Engineer: The target is a peroxiredoxin from TACK group archaea: MKQCEQERVAIIINSTSYDRVDYALTIASTSAALGKEVHVLFTYGAIHRLLKGKADEIGEETNPWIRETFTKQLEKGFPKISEKLINLKKFDGKIYACVAAMALHNIIKDELVDEVNNVTGIAAFLEAAEGASMTLYV

The starting binder is a nanobody, numbered sequentially along its chain: QVQLVESGGGLVQAGGSLRLSCAASGSLAGIDFMGWYRQAPGKERELVAAIFLRTGNTYYADSVKGRFTISRDNAKNTVYLQMNSLKPEDTAVYYCAAEDIASLRAYWGQGTQVTVSS

The predicted pose of the binder on its target:
């Protein structure tokens, strides 16, 4: 039984935009580092950030006014989305790929980064989110 | 509203087979996929297999790929999970789910116990 010792955070990431995914993972990693039980679901277009070699791309999915800003931040050595996924896993954060998003985009499990703990549907994710002290939709 | 009733669970020796059934009543309009989750004691519920109702496409967890087959009976609104080459690690309660992704709605069956003895 772990309900009296650890707060749960649930985050659903629907956006593919670099800046939104980046900040959502900052919240996730920070929450996990503070000892919270963190669950993050990548769904719809956000599933592309879980493809091997694709997490850090900044292109047309990202608002043009923000692209240059984030490109400059990466040149200065700020952490990439791919590094934030690795760090979240190190803090025992749970990273879920939405099975429906995979089907929509013709993505198979072998194409996803190793940081993905589970492929799941919304039913199991919502059950994991039950009783979360914080539930975010990005 | 969709109501789901599972059947076919039981005790089986390792290497054996079972076939789970999930009968749906009510309308499947708006349901994107039906699938099977399982939950072993002390573990979280995991998606084992899914079938997408519009396309017939399927998904399988790596742990069951090649051993389990999900299928649909067109005439009876029933989804099956054929479970072959069963291992003690497959021991769990198996739940049928029907999911409407657009509305974020999910419907669950009551669960059926599968126990695989070594």
């Amino acid at each position: 039984m772990k309900q009296c010792e650890q707060e749960r955070v649930a985050i659903i990431i629907n956006s593919t935009s670099y800046d939104r995914v980046d900040y959502a993972l900052t919240i996730a990693s920070t929450s996990a580092a503070l000892g919270k039980e963190v669950h993050v679901l990548f769904t719809y277009g956000a599933i592309h950030r879980l493809l091997k070699g694709k997490a850090d791309e900044i292109g047309e999915e990202t608002n043009p006014w923000i692209r240059e800003t984030f490109t400059k931040q990466l040149e200065k050595g700020f952490p990439k989305i791919s590094e934030k996924l690795i760090n979240l896993k190190k803090f025992d954060g749970k990273i879920y790929a939405c099975v429906a998003a995979m089907a929509l985009h013709n993505i198979i499990k072998d194409e996803l980064v190793d940081e993905v703990n589970n492929v799941t549907g919304i039913a199991a994710f919502l059950e994991a989110a039950e009783g979360a002290s914080m539930t975010l939709y990005v | 509203q969709v109501q789901l009733v599972e059947s076919g669970g039981g005790l089986v020796q390792a290497g054996g087979s079972l076939r789970l059934s999930c009968a749906a009543s009510g309308s499947l309009a708006g349901i994107d996929f039906m699938g099977w989750y399982r939950q072993a004691p002390g573990k979280e519920r995991e998606l084992v297999a899914a079938i997408f109702l519009r396309t017939g496409n399927t998904y399988y967890a790596d742990s069951v790929k090649g051993r389990f087959t999900i299928s649909r009976d067109n005439a009876k609104n029933t989804v099956y999970l054929q479970m072959n080459s069963l291992k003690p690690e497959d021991t769990a309660v198996y739940y049928c789910a029907a999911e409407d992704i657009a509305s974020l709605r999910a419907y669950w069956g009551q669960g059926t116990q599968v126990t695989v003895s070594s």

Analyst: Every structure and outcome here comes from computation, with nothing measured in an assay.

Engineer: The first round is p.Tyr59Met/p.Ile101Trp. What do those binder residues touch?

Analyst: Tyr59 in CDR2 rests on target Val99 and Val119, and Ile101 in CDR3 on target Ala100. The pair is predicted to weaken binding greatly, leaving no reliable pose. Losing the ring or adding bulk could each be responsible.

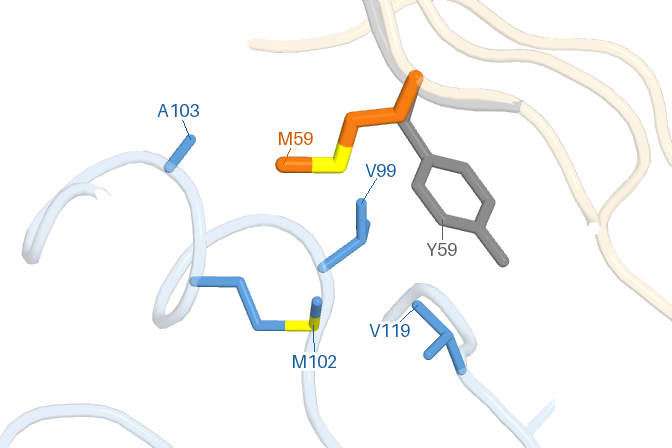
The p.Tyr59Met change near target Val99 and Val119, with the old side chain gray, the new one orange and target residues blue. Dashes in these pictures mark polar contacts in a single prediction; the description keeps to bonds found in a majority of the models.

Engineer: And p.Ile101His alone, at that Ala100 contact?

Analyst: It performs about equally in silico. Histidine hydrogen-bonds to target Tyr44 and lies against Tyr44 and Ile122, perhaps offsetting the lost Ala100 contact. The starting sequence remains the working design.

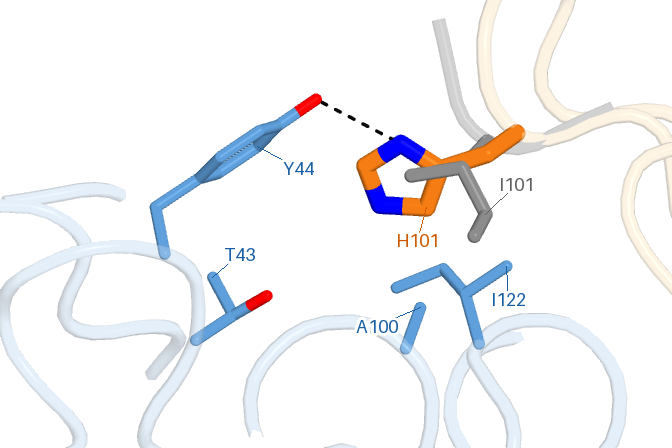
The p.Ile101His change beside target Tyr44, Ala100 and Ile122.

Engineer: What about p.Tyr59Arg/p.Glu99Asn?

Analyst: Tyr59 covers the two target valines, while the binder's Glu99, in CDR3, sits against target Gly121 and hydrogen-bonds to the backbone of Ile122 and Ala123. The variant is expected to be a weaker binder, and its placement is uncertain. Arginine may suit the valines poorly, or the shorter, neutral asparagine may miss the backbone.

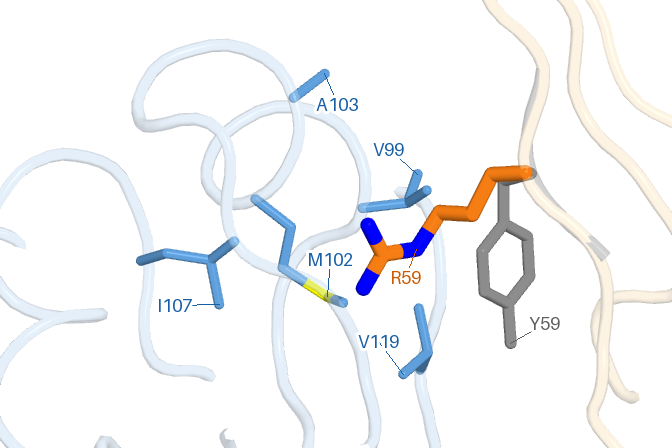
The p.Tyr59Arg change near target Val99, Met102 and Val119.

Engineer: Next is p.Phe33Trp/p.Tyr59Phe/p.Ile101Val.

Analyst: Phe33 in CDR1 contacts target Val99, Tyr59 both valines, and Ile101 Ala100. This combination outperforms in silico and becomes the working design. The binder shifts: Trp33 spans target Val99 and Ala100, Phe59 meets Lys109 and Val119, and Val101 reaches Tyr44, Ala100 and Leu104. Binder Asn57 also gains a hydrogen bond to target Asn106. Broader nonpolar packing may help, but no single change can be credited.

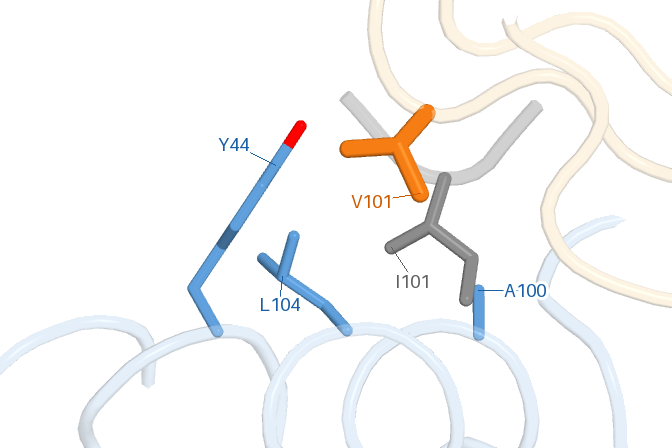
The p.Ile101Val change among target Tyr44, Ala100 and Leu104.

Engineer: How does p.Phe52Leu/p.Thr55Ser/p.Leu104Tyr fare?

Analyst: In CDR2, Phe52 lies across target Val99, Met102 and Ala103, and Thr55 grazes Asn106. The binder's Leu104, in CDR3, brushes target Tyr44. These changes are predicted to weaken binding. Leu52 keeps only Ala103, Ser55 still grazes Asn106, and Tyr104 finds no lasting partner. Reduced coverage of the target helix at binder position 52 is a plausible cause, though not an isolated one.

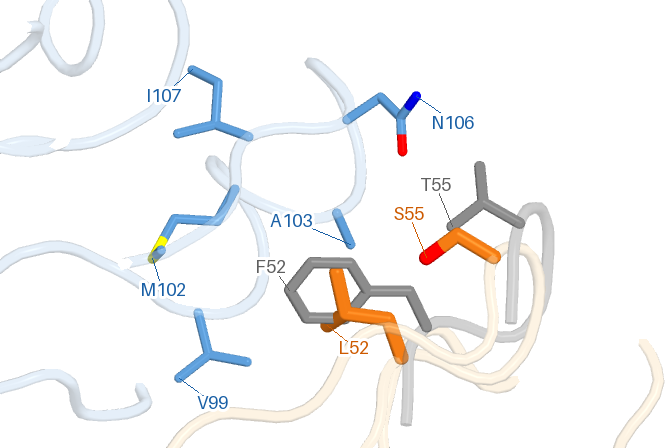
The p.Phe52Leu/p.Thr55Ser changes near target Val99, Met102, Ala103 and Asn106.

Engineer: And p.Asp32Ser/p.Glu99Ala?

Analyst: Asp32 in CDR1 only skims target Ala103, and Glu99 now lightly touches Ala100 and Gly121 through Ala123. The result is expected to be a much weaker binder, with no dependable pose. Alanine cannot offer the side-chain hydrogen bonds that glutamate made in the starting design, which may matter, but Ser32 could contribute too.

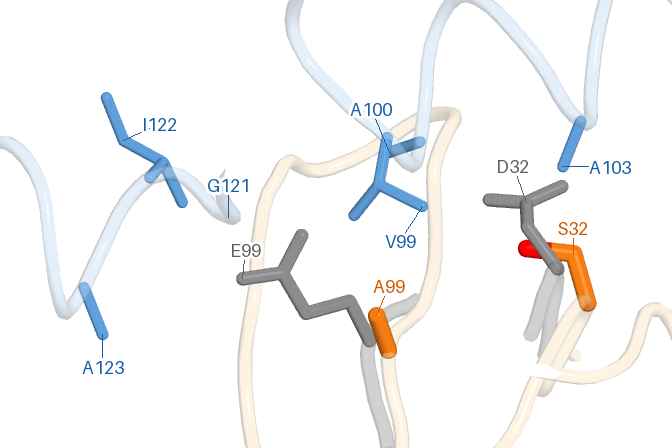
The p.Asp32Ser/p.Glu99Ala changes near target Ala103, Gly121, Ile122 and Ala123.

Engineer: What happens with p.Asp32Gln/p.Phe52Ser?

Analyst: Asp32 is at the edge of target Ala103, and Phe52 covers Val99, Met102 and Ala103. The pair underperforms badly in silico, and no credible complex emerges. A small polar serine would probably leave that nonpolar patch uncovered, although Gln32's share is unknown.

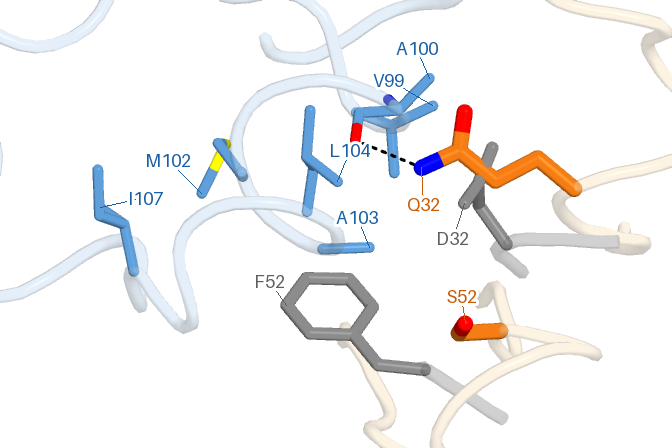
The p.Asp32Gln/p.Phe52Ser changes near target Val99, Met102 and Ala103.

Engineer: Then p.Arg54Tyr/p.Glu99Tyr?

Analyst: Arg54 in CDR2 hydrogen-bonds to the backbone of target Ala103 and Leu104, while Glu99 sits beside Gly121 through Ala123. Binding is predicted to weaken sharply, without a settled pose. Both changes put a bulky ring where a charged side chain faced target backbone, so either may fit poorly.

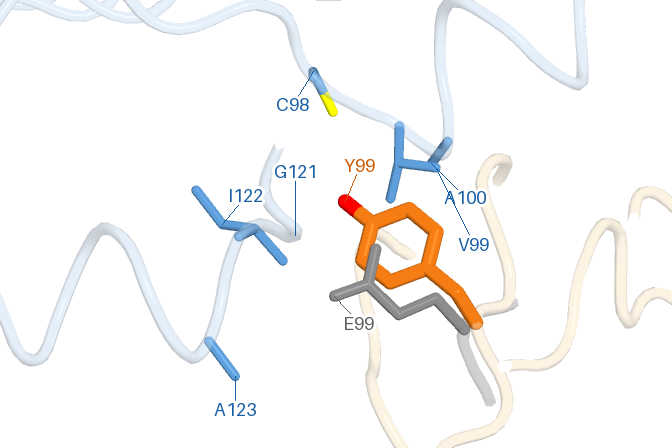
The p.Glu99Tyr change near target Ala100, Gly121, Ile122 and Ala123.

Engineer: What does p.Glu99Pro do alone?

Analyst: It replaces those same light contacts, and the variant is expected to be a far weaker binder. No pose is trustworthy. Proline may distort CDR3, but every replacement here accompanies a decline, suggesting that glutamate's reach and charge suit this stretch of backbone.

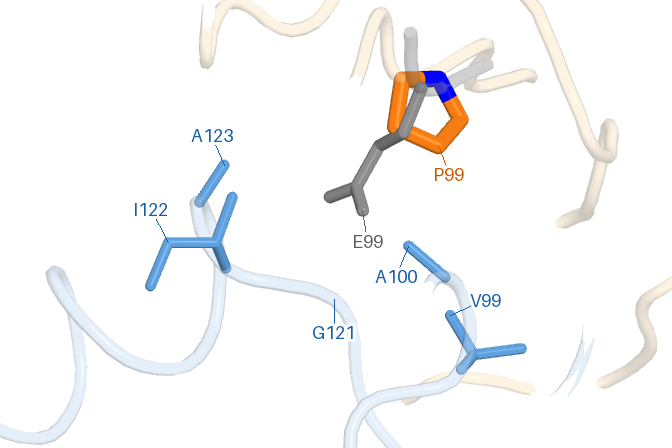
The p.Glu99Pro change beside target Gly121, Ile122 and Ala123.

Engineer: And p.Phe52Trp?

Analyst: Phe52 spans target Val99, Met102 and Ala103. Tryptophan underperforms in silico. It contacts Ala100 and Ala103 as the binder shifts, and Asn57 loses target Asn106 and Ile108, though binder Asp62 gains a salt bridge to Lys109. The larger ring seems to fit this helix less well.

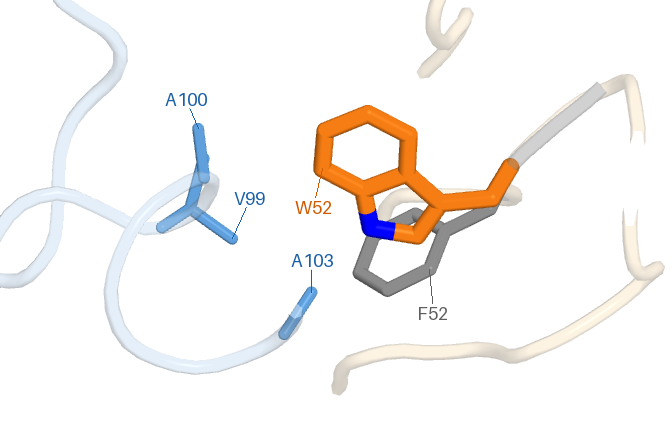
The p.Phe52Trp change against target Val99, Ala100 and Ala103.

Engineer: What about p.Phe59Tyr, restoring the original residue?

Analyst: Phe59 lies against target Lys109 and Val119. The change is predicted to strengthen binding, so it joins Trp33 and Val101 in the working design. Tyrosine touches the same two residues, so the contacts do not explain the gain.

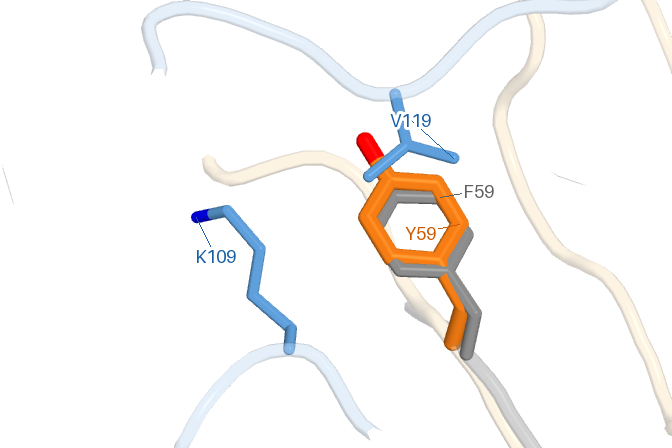
The p.Phe59Tyr change beside target Lys109 and Val119.

Engineer: How about p.Arg54Trp/p.Thr55Arg/p.Val101Leu?

Analyst: Arg54 now just brushes target Ala103 and Leu104, Thr55 grazes Asn106, and Val101 nestles against Tyr44, Ala100 and Leu104. The trio underperforms heavily in silico. In a shifted pose, Trp54 skims target Leu104, Arg55 hydrogen-bonds to the Ala103 backbone, and Leu101 retains only Ala100. Binder Glu44 also loses a salt bridge to target Arg8. Three larger side chains may disturb how the binder seats.

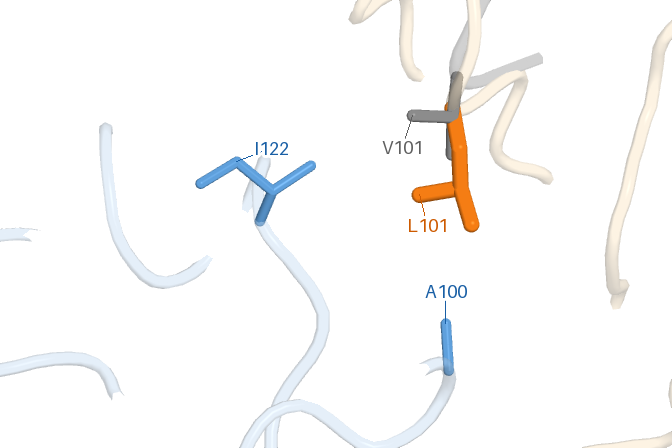
The p.Val101Leu change near target Ala100 and Ile122.

Engineer: And p.Asn57Tyr/p.Arg105Lys?

Analyst: Asn57 in CDR2 hydrogen-bonds to target Asn106 and leans on Ile108, while Arg105 in CDR3 has no consistent partner. This variant is expected to be a much stronger binder, and both changes enter the working design. Tyr57 lies on target Met102 and Ala103 and hydrogen-bonds to the Ile107 backbone, whereas Lys105 merely grazes Ala123. The binder shifts, and its framework Tyr37 gains a hydrogen bond to target Thr120. Tyr57's mix of packing and hydrogen bonding is the likelier cause, though the two changes are not separated.

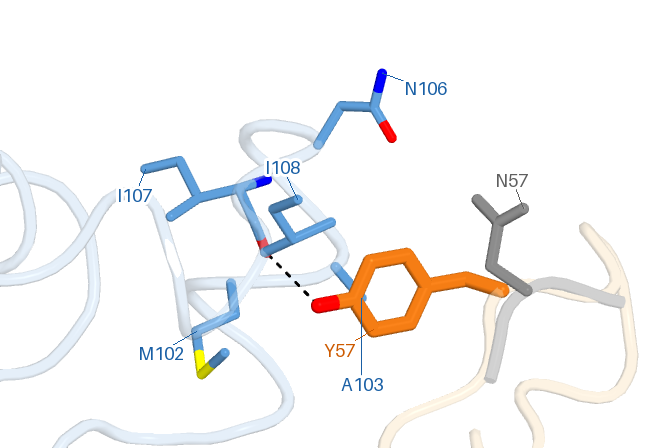
The p.Asn57Tyr change among target Met102, Ala103, Asn106 and Ile107.

Engineer: What of p.Tyr57Ser/p.Tyr59Lys?

Analyst: Tyr57 holds those contacts with target Met102, Ala103 and Ile107, and Tyr59 covers Val99 and Val119. Together the changes are predicted to weaken binding severely, and the pose becomes uncertain. Stripping two rings from a largely nonpolar surface probably costs too much packing.

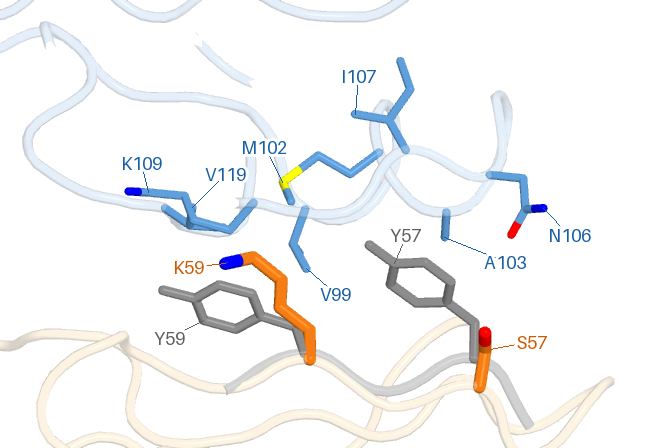
The p.Tyr57Ser/p.Tyr59Lys changes near target Val99, Met102, Ile107 and Val119.

Engineer: And p.Phe52Lys?

Analyst: Phe52 now rests on target Val99, Ala100 and Ala103. Lysine underperforms by a wide margin in silico. It hardly reaches even Ala103, and a flexible, charged chain is presumably a poor match for these nonpolar residues.

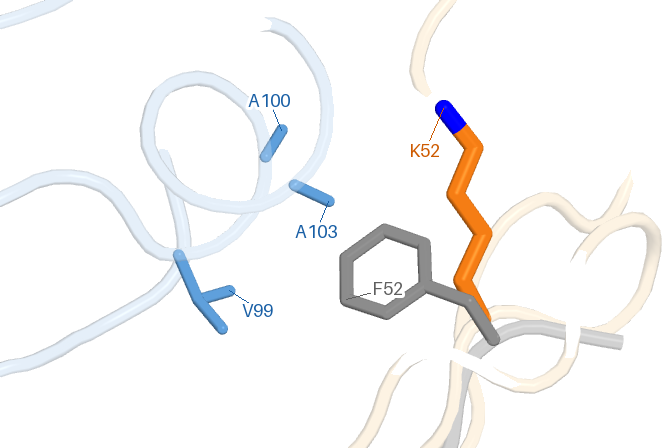
The p.Phe52Lys change near target Val99, Ala100 and Ala103.

Engineer: Which design is best overall?

Analyst: The one carrying p.Phe33Trp/p.Asn57Tyr/p.Ile101Val/p.Arg105Lys, which is expected to be a far stronger binder than the start and has a confidently predicted interface: QVQLVESGGGLVQAGGSLRLSCAASGSLAGIDWMGWYRQAPGKERELVAAIFLRTGYTYYADSVKGRFTISRDNAKNTVYLQMNSLKPEDTAVYYCAAEDVASLKAYWGQGTQVTVSS

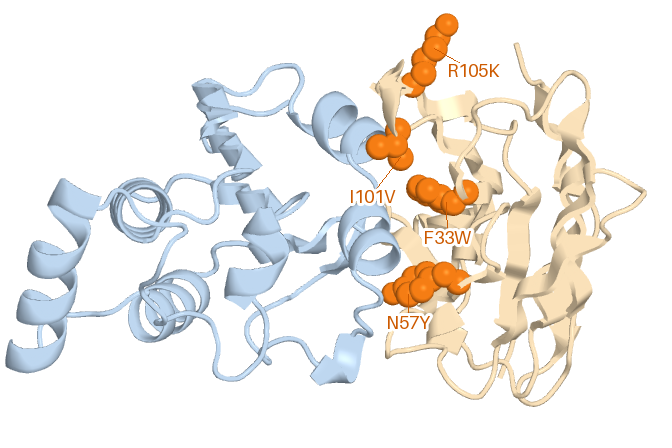
The final complex, with the target pale blue, the binder pale orange and the side chains that differ from the start as orange spheres.

Engineer: So what does this target want from a binder?

Analyst: The predictions favor aromatic cover over target Val99, Ala100, Met102, Ala103 and Val119, supplied by binder Trp33, Phe52, Tyr57 and Tyr59. Phenylalanine is preferred at 52, and tyrosine over phenylalanine at 59. They also favor binder Glu99 against the target's Ile122 and Ala123 backbone, and a modest side chain such as valine at 101. The framework contributes too, with Tyr37 and Leu47 around target Thr120, and Asp62 and Lys65 pairing with target Lys109 and Asp110.

The predictions argue against replacing Glu99 or putting a charged or larger residue at binder position 52. With less certainty, since these come only in combinations, they also disfavor smaller residues at 52, losing the rings at 57 and 59, and replacing Asp32 or Arg54.